Biochemist: What are the two sequences?

Structural biologist: The target is a GST C-terminal domain-containing protein from Amorphochlora amoebiformis, possibly just one domain of it: MYRGPMDASLRADQLKSVKSYLDFLEHLLSDPKAPGADTPAADGPFCAGSKPSLGDLVAYPTFVFIDYMLPKKFGWKDVFETRPGLARWWDAMNHWEPASRVGDEVTEALISWDNDGRWERVGIEEQVKTSTNLQWSFD

The starting design is a 68-residue minibinder: SFALFKYVILESRKYGIPLPEKEIDIVFKKAVKFIAKIFLGIDDDDDDDEEEEFEKFFKEKIKEFLEN

Co-folded model of the target and the binder:
């Protein structure tokens, strides 16, 4: 049963958590002091090294949503511009067919939902417009 | 929050947990379902059950690798 839109304060707080997650993953992929930096995992471009792993499968759909939603609905700038490890990872995932196929399918669904007005029904655009006391973009 | 995602990523990196070749699409679909809840805020009576199933699934995958 659908209950209605998420509270604006909660949604904005979830976006703050997204920024923290971006920074966590960039740190992991780029920092010589990060966990696993002294193992072959550090060679990249994937989370556990030169080949995709379970971690990459968990992470990738989040970034399909991030790439679509954050600039279009919440006014974020390009999250990859300042995060070269993530940029390299994102490029590698998008050139790996099992991931790119899912990415295309999810992107198509996101566009379809936008065209059908489903985003408006969950309240995102109205909340961003009217809750001007909340921060919606976290660079 | 992204705590479970971070855990799975860190365990994959620490132990070199391999790609679950037969379940690639299943893993992607579960992750999509979870992240759609976070971004869209679609809430229903079964939200807690889905989060528990997601957590259980990934913990079992890690456990299977570590035991084999």
């Amino acid at each position: 049963m659908y209950r209605g839109p998420m509270d604006a304060s909660l949604r904005a707080d979830q976006l703050k958590s997204v920024k923290s997650y971006l920074d966590f993953l960039e740190h992991l992929l780029s920092d010589p002091k990060a966990p696993g930096a002294d193992t072959p995992a550090a060679d990249g471009p994937f989370c556990a090294g030169s080949k995709p792993s379970l971690g990459d499968l968990v992470a990738y759909p989040t970034f399909v949503f991030i790439d679509y939603m954050l600039p279009k609905k919440f006014g974020w700038k390009d999250v990859f511009e300042t995060r070269p490890g993530l940029a390299r990872w994102w490029d590698a995932m998008n050139h790996w067919e099992p991931a790119s196929r899912v990415g295309d399918e999810v992107t198509e669904a996101l566009i379809s939902w936008d065209n059908d007005g489903r985003w408006e029904r969950v309240g995102i655009e109205e909340q961003v417009k009217t809750s001007t006391n909340l921060q919606w973009s976290f660079d | 929050s992204f705590a479970l995602f971070k855990y799975v990523i860190l365990e994959s990196r620490k132990y070199g947990i391999p790609l679950p070749e037969k379940e690639i699409d299943i893993v992607f679909k579960k992750a999509v379902k979870f992240i759609a809840k976070i971004f869209l805020g679609i809430d229903d009576d079964d939200d807690d059950d889905e989060e528990e199933e997601f957590e259980k699934f990934f913990k079992e995958k890690i456990k299977e690798f570590l035991e084999n």

Biochemist: And the site?

Structural biologist: It is largely helical and hydrophobic. The binder's first helix lies against target Y21, F24, L28 and V58, its second runs along target L57, P61 and F65, and the connecting loop passes target L54. All structures and binding effects here are computed estimates that only experiments could confirm. Each round edits the best design so far, the incumbent.

Biochemist: Tell me plainly whether F2L+R13F+P20Y+A36H helps or harms binding.

Structural biologist: It harms predicted binding badly. Binder L2 loses target S17 and V18, F13 cannot make arginine's hydrogen bonds to the backbone of target L28, P35 and C47, and Y20 leaves target L54 and L57. Binder H36 adds target W113, but the pose shifts, and no single edit can be blamed.

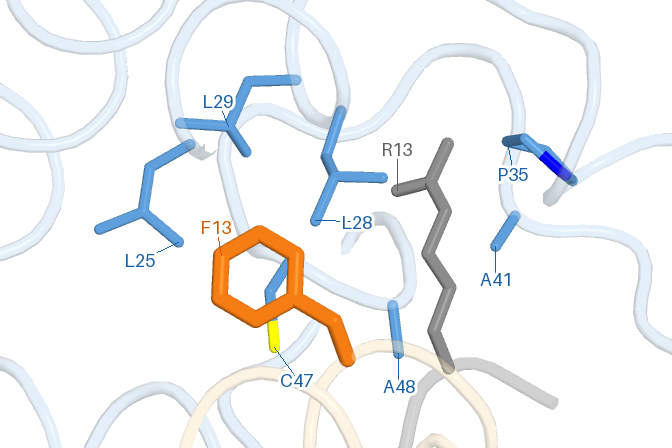
R13F near target L28, P35 and C47, with the old side chain gray, the new one orange and target residues blue. Only one of the repeated predictions is pictured each time, with dashes for its possible hydrogen bonds; the text counts only contacts that most of the models share.

Biochemist: Does F5L improve binding?

Structural biologist: No, it's predicted to be roughly neutral. Leucine keeps target Y21 and gives up V58, so a smaller hydrophobic side chain seems adequate. The incumbent stays.

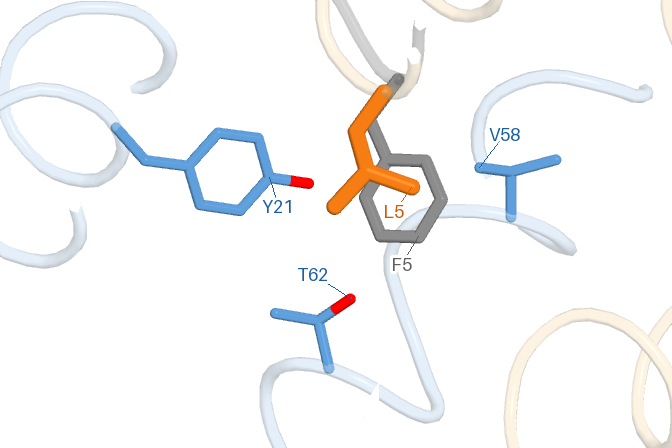
F5L beside target Y21, V58 and T62.

Biochemist: Tell me if D45L compromises binding.

Structural biologist: No, modelled binding is intact, though no better. The aspartate only grazes target M1 and R3, and leucine only M1, so this loop position probably contributes little.

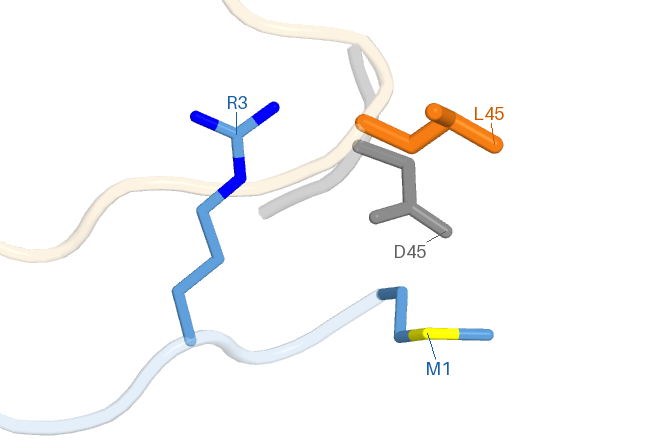
D45L near target M1 and R3.

Biochemist: What is the net effect of giving the incumbent D44E?

Structural biologist: No net effect is predicted. The charge is preserved, and a marginal brush with target Y2 and R3 gives way to no lasting contact.

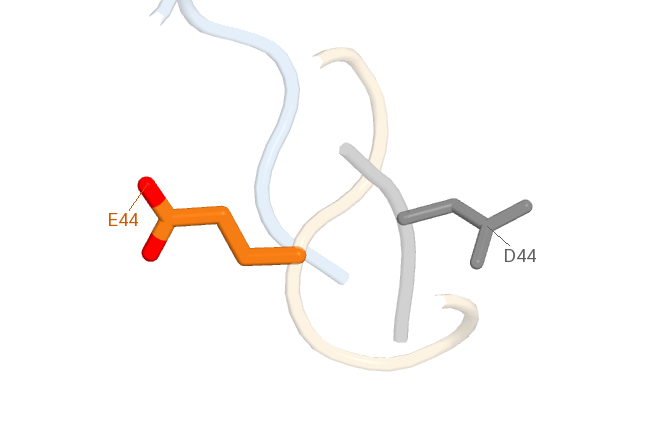
D44E, with the old binder laid onto the new pose and no target residue close enough to draw.

Biochemist: Is F2I worth pursuing?

Structural biologist: No, it's expected to bind worse. The binder's phenylalanine spans target S17, V18 and Y21, whereas isoleucine reaches only Y21. A new hydrogen bond from binder K6 to target S20 apparently cannot replace the ring's coverage.

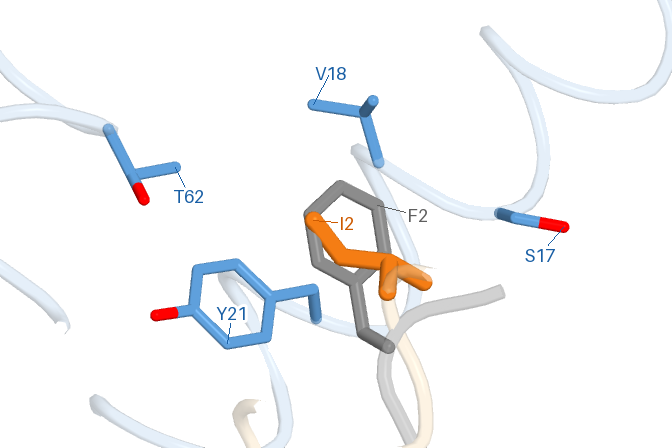
F2I beside target S17, V18 and Y21.

Biochemist: Does F2A+I35V+D44P help or harm?

Structural biologist: It harms, by the prediction. Binder A2 scarcely reaches target S17. Binder V35 keeps target T62 and F65 and adds P61, while P44 makes no stable contact. I suspect the missing ring, though the edits aren't separated.

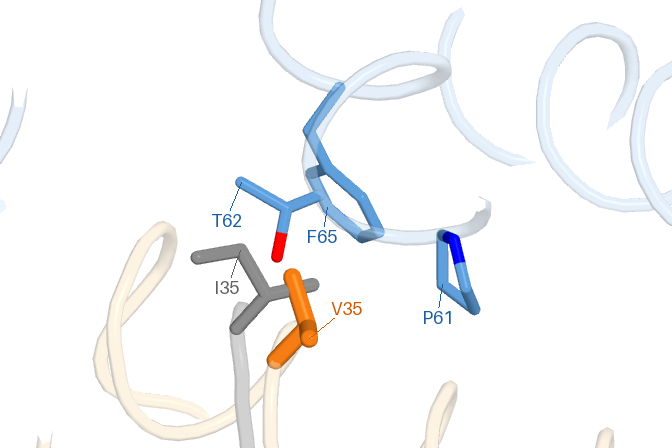
I35V beside target P61, T62 and F65.

Biochemist: Is binding improved by F5Y+L10P+D25E?

Structural biologist: No, it's predicted to be far worse, with no reliable bound arrangement to inspect. In the incumbent, binder F5 meets target Y21 and V58, L10 meets target F24, L28 and P35, and D25 pairs with target R101. Proline could disrupt the first helix, but that is an inference.

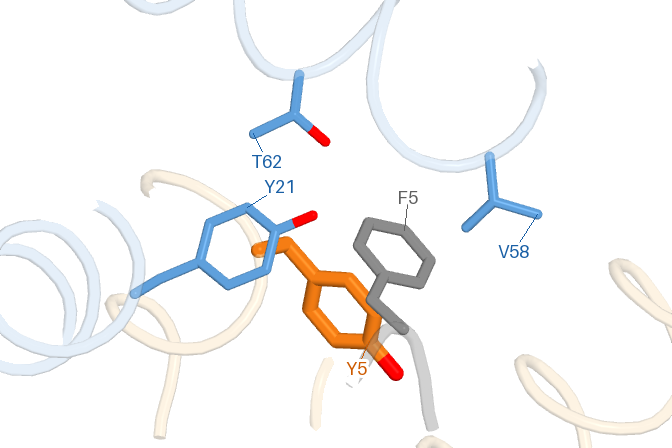
F5Y near target Y21, V58 and T62, with the variant laid onto the earlier design's pose.

Biochemist: Does I38M compromise binding?

Structural biologist: No, predicted binding holds steady. Isoleucine skims target M6 and Q14, and methionine makes a backbone hydrogen bond to Q14. Neighbouring binder F39 gains target V18 but loses L70, so the changes may cancel. The incumbent remains.

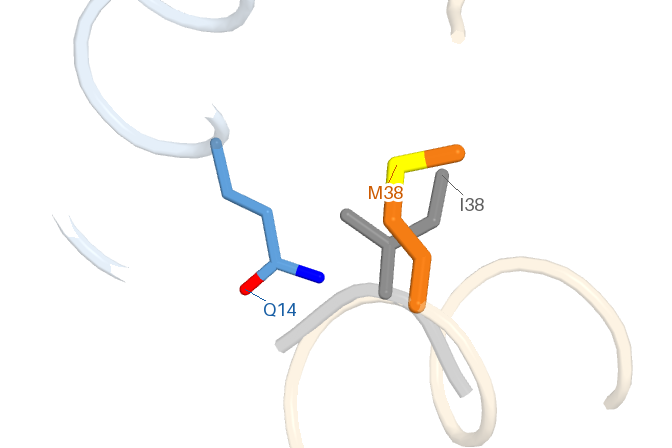
I38M beside target Q14.

Biochemist: What is the net effect of I17A?

Structural biologist: None to speak of in the model. Alanine gives up the packing against target L54, which binder V8, P20 and V27 also cover, perhaps making one contact dispensable.

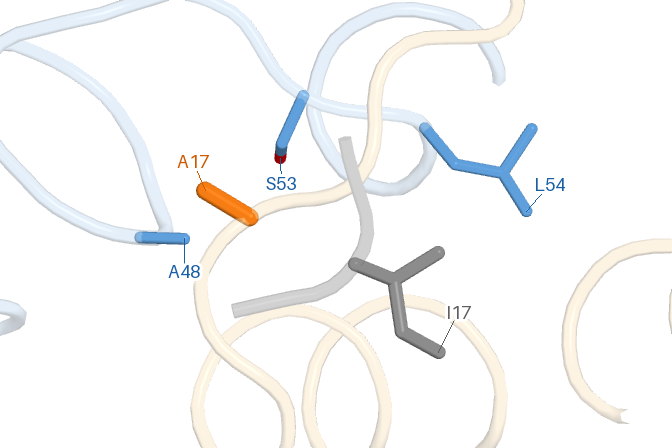
I17A near target A48, S53 and L54.

Biochemist: Is I24Y+V32I+I42L+D44A worth pursuing?

Structural biologist: Not for binding, which is predicted to be about unchanged. Binder Y24 extends from target L57 to W96 and P98, I32 keeps target P61 and V106, and positions 42 and 44 stay peripheral. Binder L19 trades target P52, S53 and L57 for L54, possibly offsetting any gain.

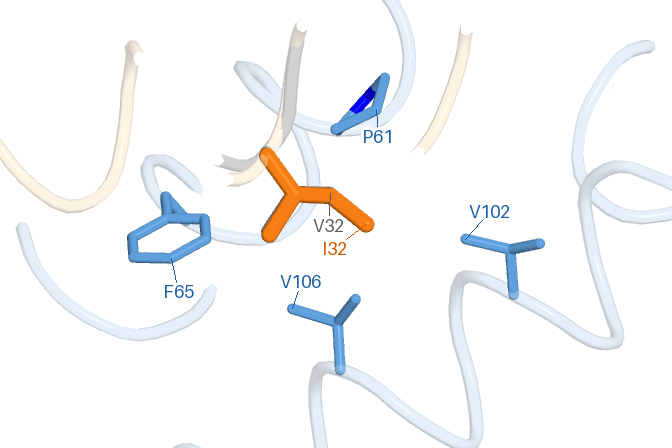
V32I among target P61, F65, V102 and V106.

Biochemist: Tell me plainly whether R13L+A31F+L40F+D43N helps or harms.

Structural biologist: It harms severely in the prediction, and no trustworthy pose emerges. Leucine cannot supply binder R13's side-chain hydrogen bonds, and a ring at 31 might crowd target V58 and P61. The edits also alter binder L40, against target W113 and W119, and remove the charge pairing binder D43 with target R3. Their shares are unknown.

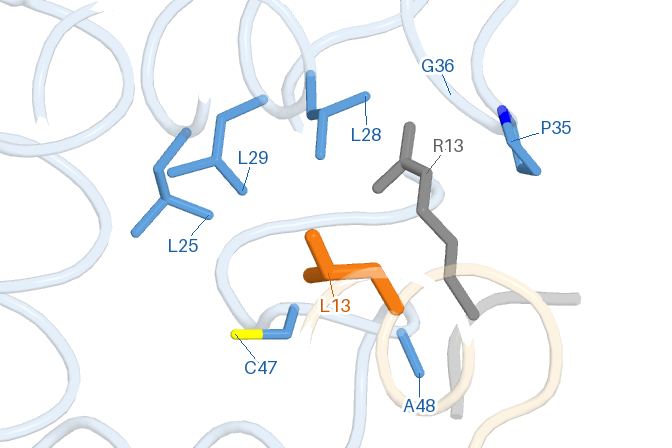
R13L near target L28, P35 and C47.

Biochemist: Does D25N improve binding?

Structural biologist: No, it's computed to be roughly neutral. The salt bridge to target R101 disappears, and asparagine only brushes target V102. That charge pair seems to add little, as often happens when water competes for the charges.

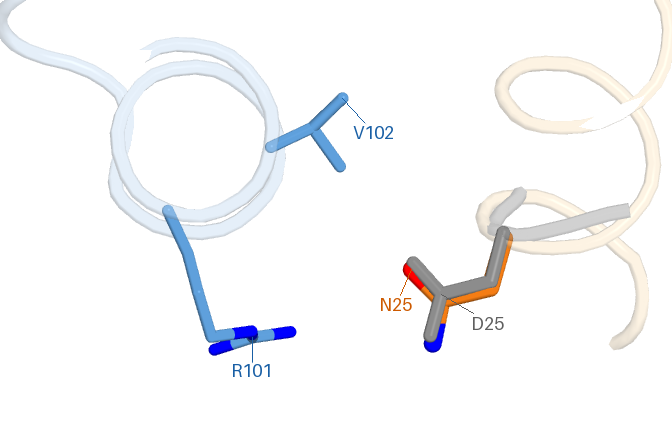
D25N near target R101 and V102.

Biochemist: Tell me if K6D+L19P+I35L compromises binding.

Structural biologist: No, modelled binding is about the same. Binder D6 keeps target F24 but loses Y21, P19 retains leucine's contacts with target P52, S53, L57 and W96, and L35 adds target P61 to T62 and F65. The starting design is still the incumbent.

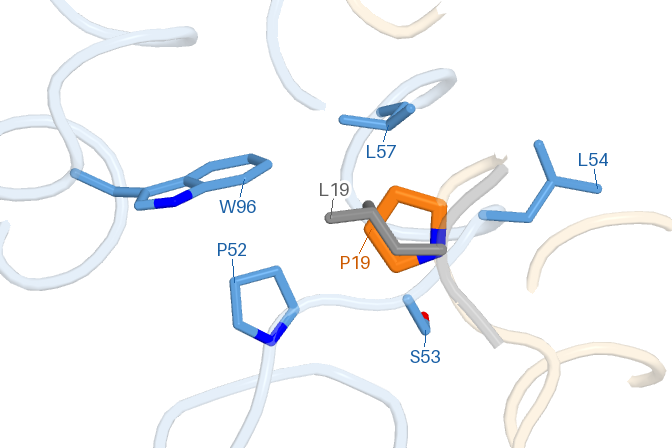
L19P among target P52, S53, L57 and W96.

Biochemist: What is the net effect of L19P+I35L+L40F?

Structural biologist: A net gain in predicted binding, making this the incumbent. Binder P19 and L35 sit as in the last round. Where binder L40 met only target W113 and W119, F40 also reaches F65, M69, L110 and I124. A ring filling that hydrophobic pocket is a plausible cause, but L40F isn't isolated, since the last round also carried K6D.

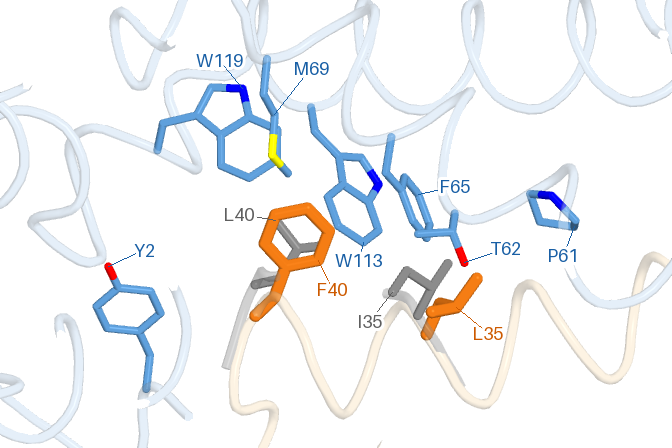
L40F and I35L with target P61, T62, F65, M69, W113 and W119.

Biochemist: Is R13Y+P18Q+F39N worth pursuing?

Structural biologist: No, it's expected to bind worse. Binder Y13 exchanges arginine's network for a hydrogen bond to the backbone of target P40. Binder N39 leaves target V18 and F65 for Y2 and R3, while Q18 picks up target K51. Either the lost network or the lost ring could be responsible.

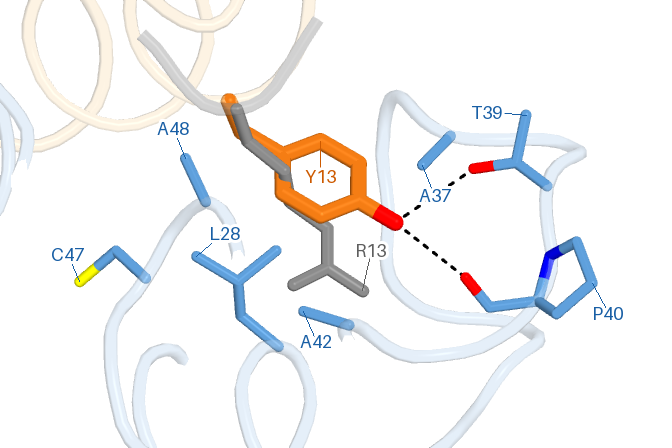
R13Y near target L28, P40 and C47.

Biochemist: Does L35S help or harm?

Structural biologist: It helps predicted binding and is carried forward. Serine still sits against target T62 and F65, and now hydrogen-bonds to T62. Binder A31 and A36 regain target V58 and F65, respectively. I infer that a small hydroxyl side chain both satisfies the threonine and lets the helix settle.

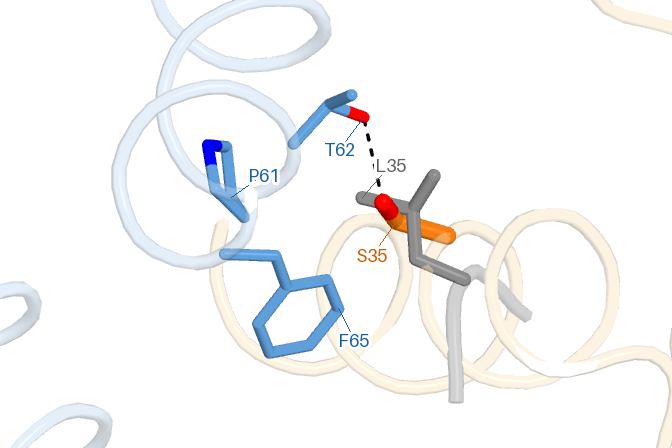
L35S beside target P61, T62 and F65.

Biochemist: Does I9V+P18F+I38V+D43S improve binding?

Structural biologist: Yes, in the model, and it becomes the incumbent. Binder P18 hardly met the target, whereas F18 lies across target A48, K51, P52 and S53. Binder V9 loses target Y21 but keeps F24, L25, C47 and G55, and V38 and S43 make no persistent contact. The added ring is the likeliest contributor, though it never appears alone.

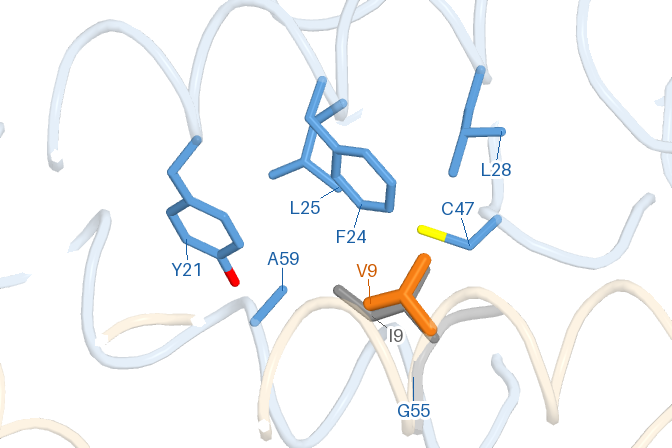
I9V among target Y21, F24, L25, C47 and G55.

Biochemist: Tell me if F2L+I24R+V32T compromises binding.

Structural biologist: Yes, predicted binding is compromised. Binder L2 retains target Y21 but loses S17, V18 and T62. Binder R24 keeps target L57 and W96, and T32 swaps target V106 for F65. Both bring polar groups to hydrophobic surface, which might add to the cost.

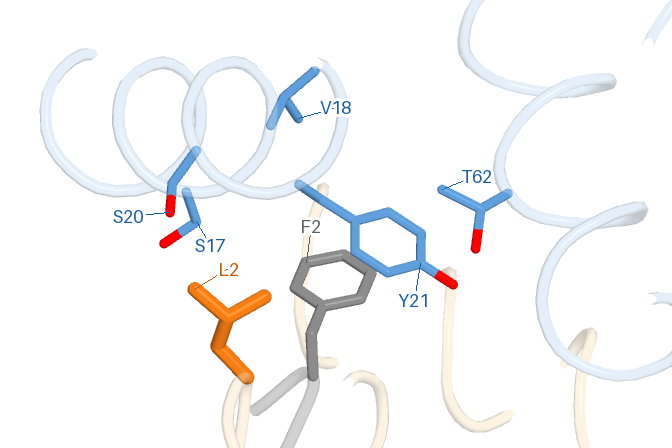
F2L beside target S17, V18, Y21 and T62.

Biochemist: What is the net effect of F2L alone?

Structural biologist: A net loss in computed binding. Leucine again holds only target Y21, while binder F39 loses target F65 and I66, and F40 loses target W119. This edit suffices to do harm, supporting the inference that position 2 needs the ring's reach.

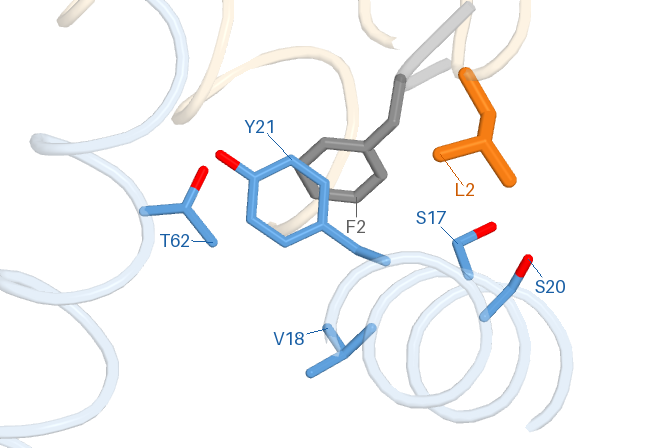
F2L as a single edit, near target S17, V18, Y21 and T62.

Biochemist: Which design is best overall?

Structural biologist: The incumbent, which carries I9V+P18F+L19P+I35S+I38V+L40F+D43S relative to the start. It is predicted to bind far better, with a confidently modelled interface: SFALFKYVVLESRKYGIFPPEKEIDIVFKKAVKFSAKVFFGISDDDDDDEEEEFEKFFKEKIKEFLEN

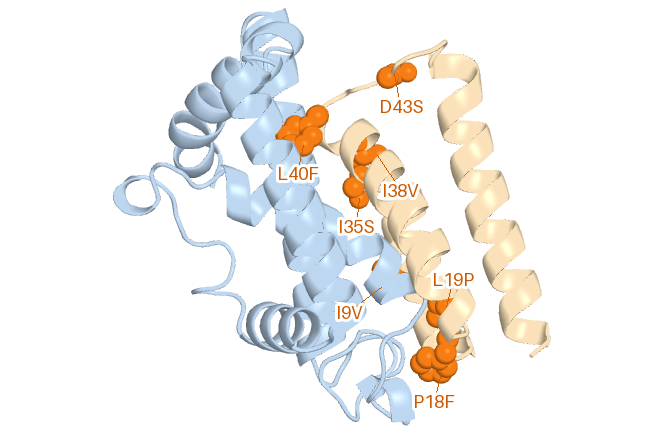
The final complex, with the target pale blue, the binder pale orange and side chains that differ from the start as orange spheres.

Biochemist: So what does this target want from a binder?

Structural biologist: The predictions favor hydrophobic coverage with a few well-placed hydrogen bonds. Single edits give the clearest evidence: phenylalanine at binder position 2, across target S17, V18 and Y21, and serine rather than leucine at 35, beside target T62.

Combined edits suggest phenylalanine at binder 40, in the pocket around target M69, L110 and W119, and at 18, over target K51 and P52. They also favor keeping binder R13, which bonds to the target backbone, and F39, against target F65. Binder V9, L10 and F28 supply further hydrophobic packing, with A31 fitting against target V58 and P61.

Binder positions 5, 17, 25, 38, 44 and 45 tolerate the single edits tried, without predicted gain. The predictions argue against smaller aliphatic side chains at 2 and, less certainly, against replacing R13, adding bulk at 31 or putting proline inside the first helix.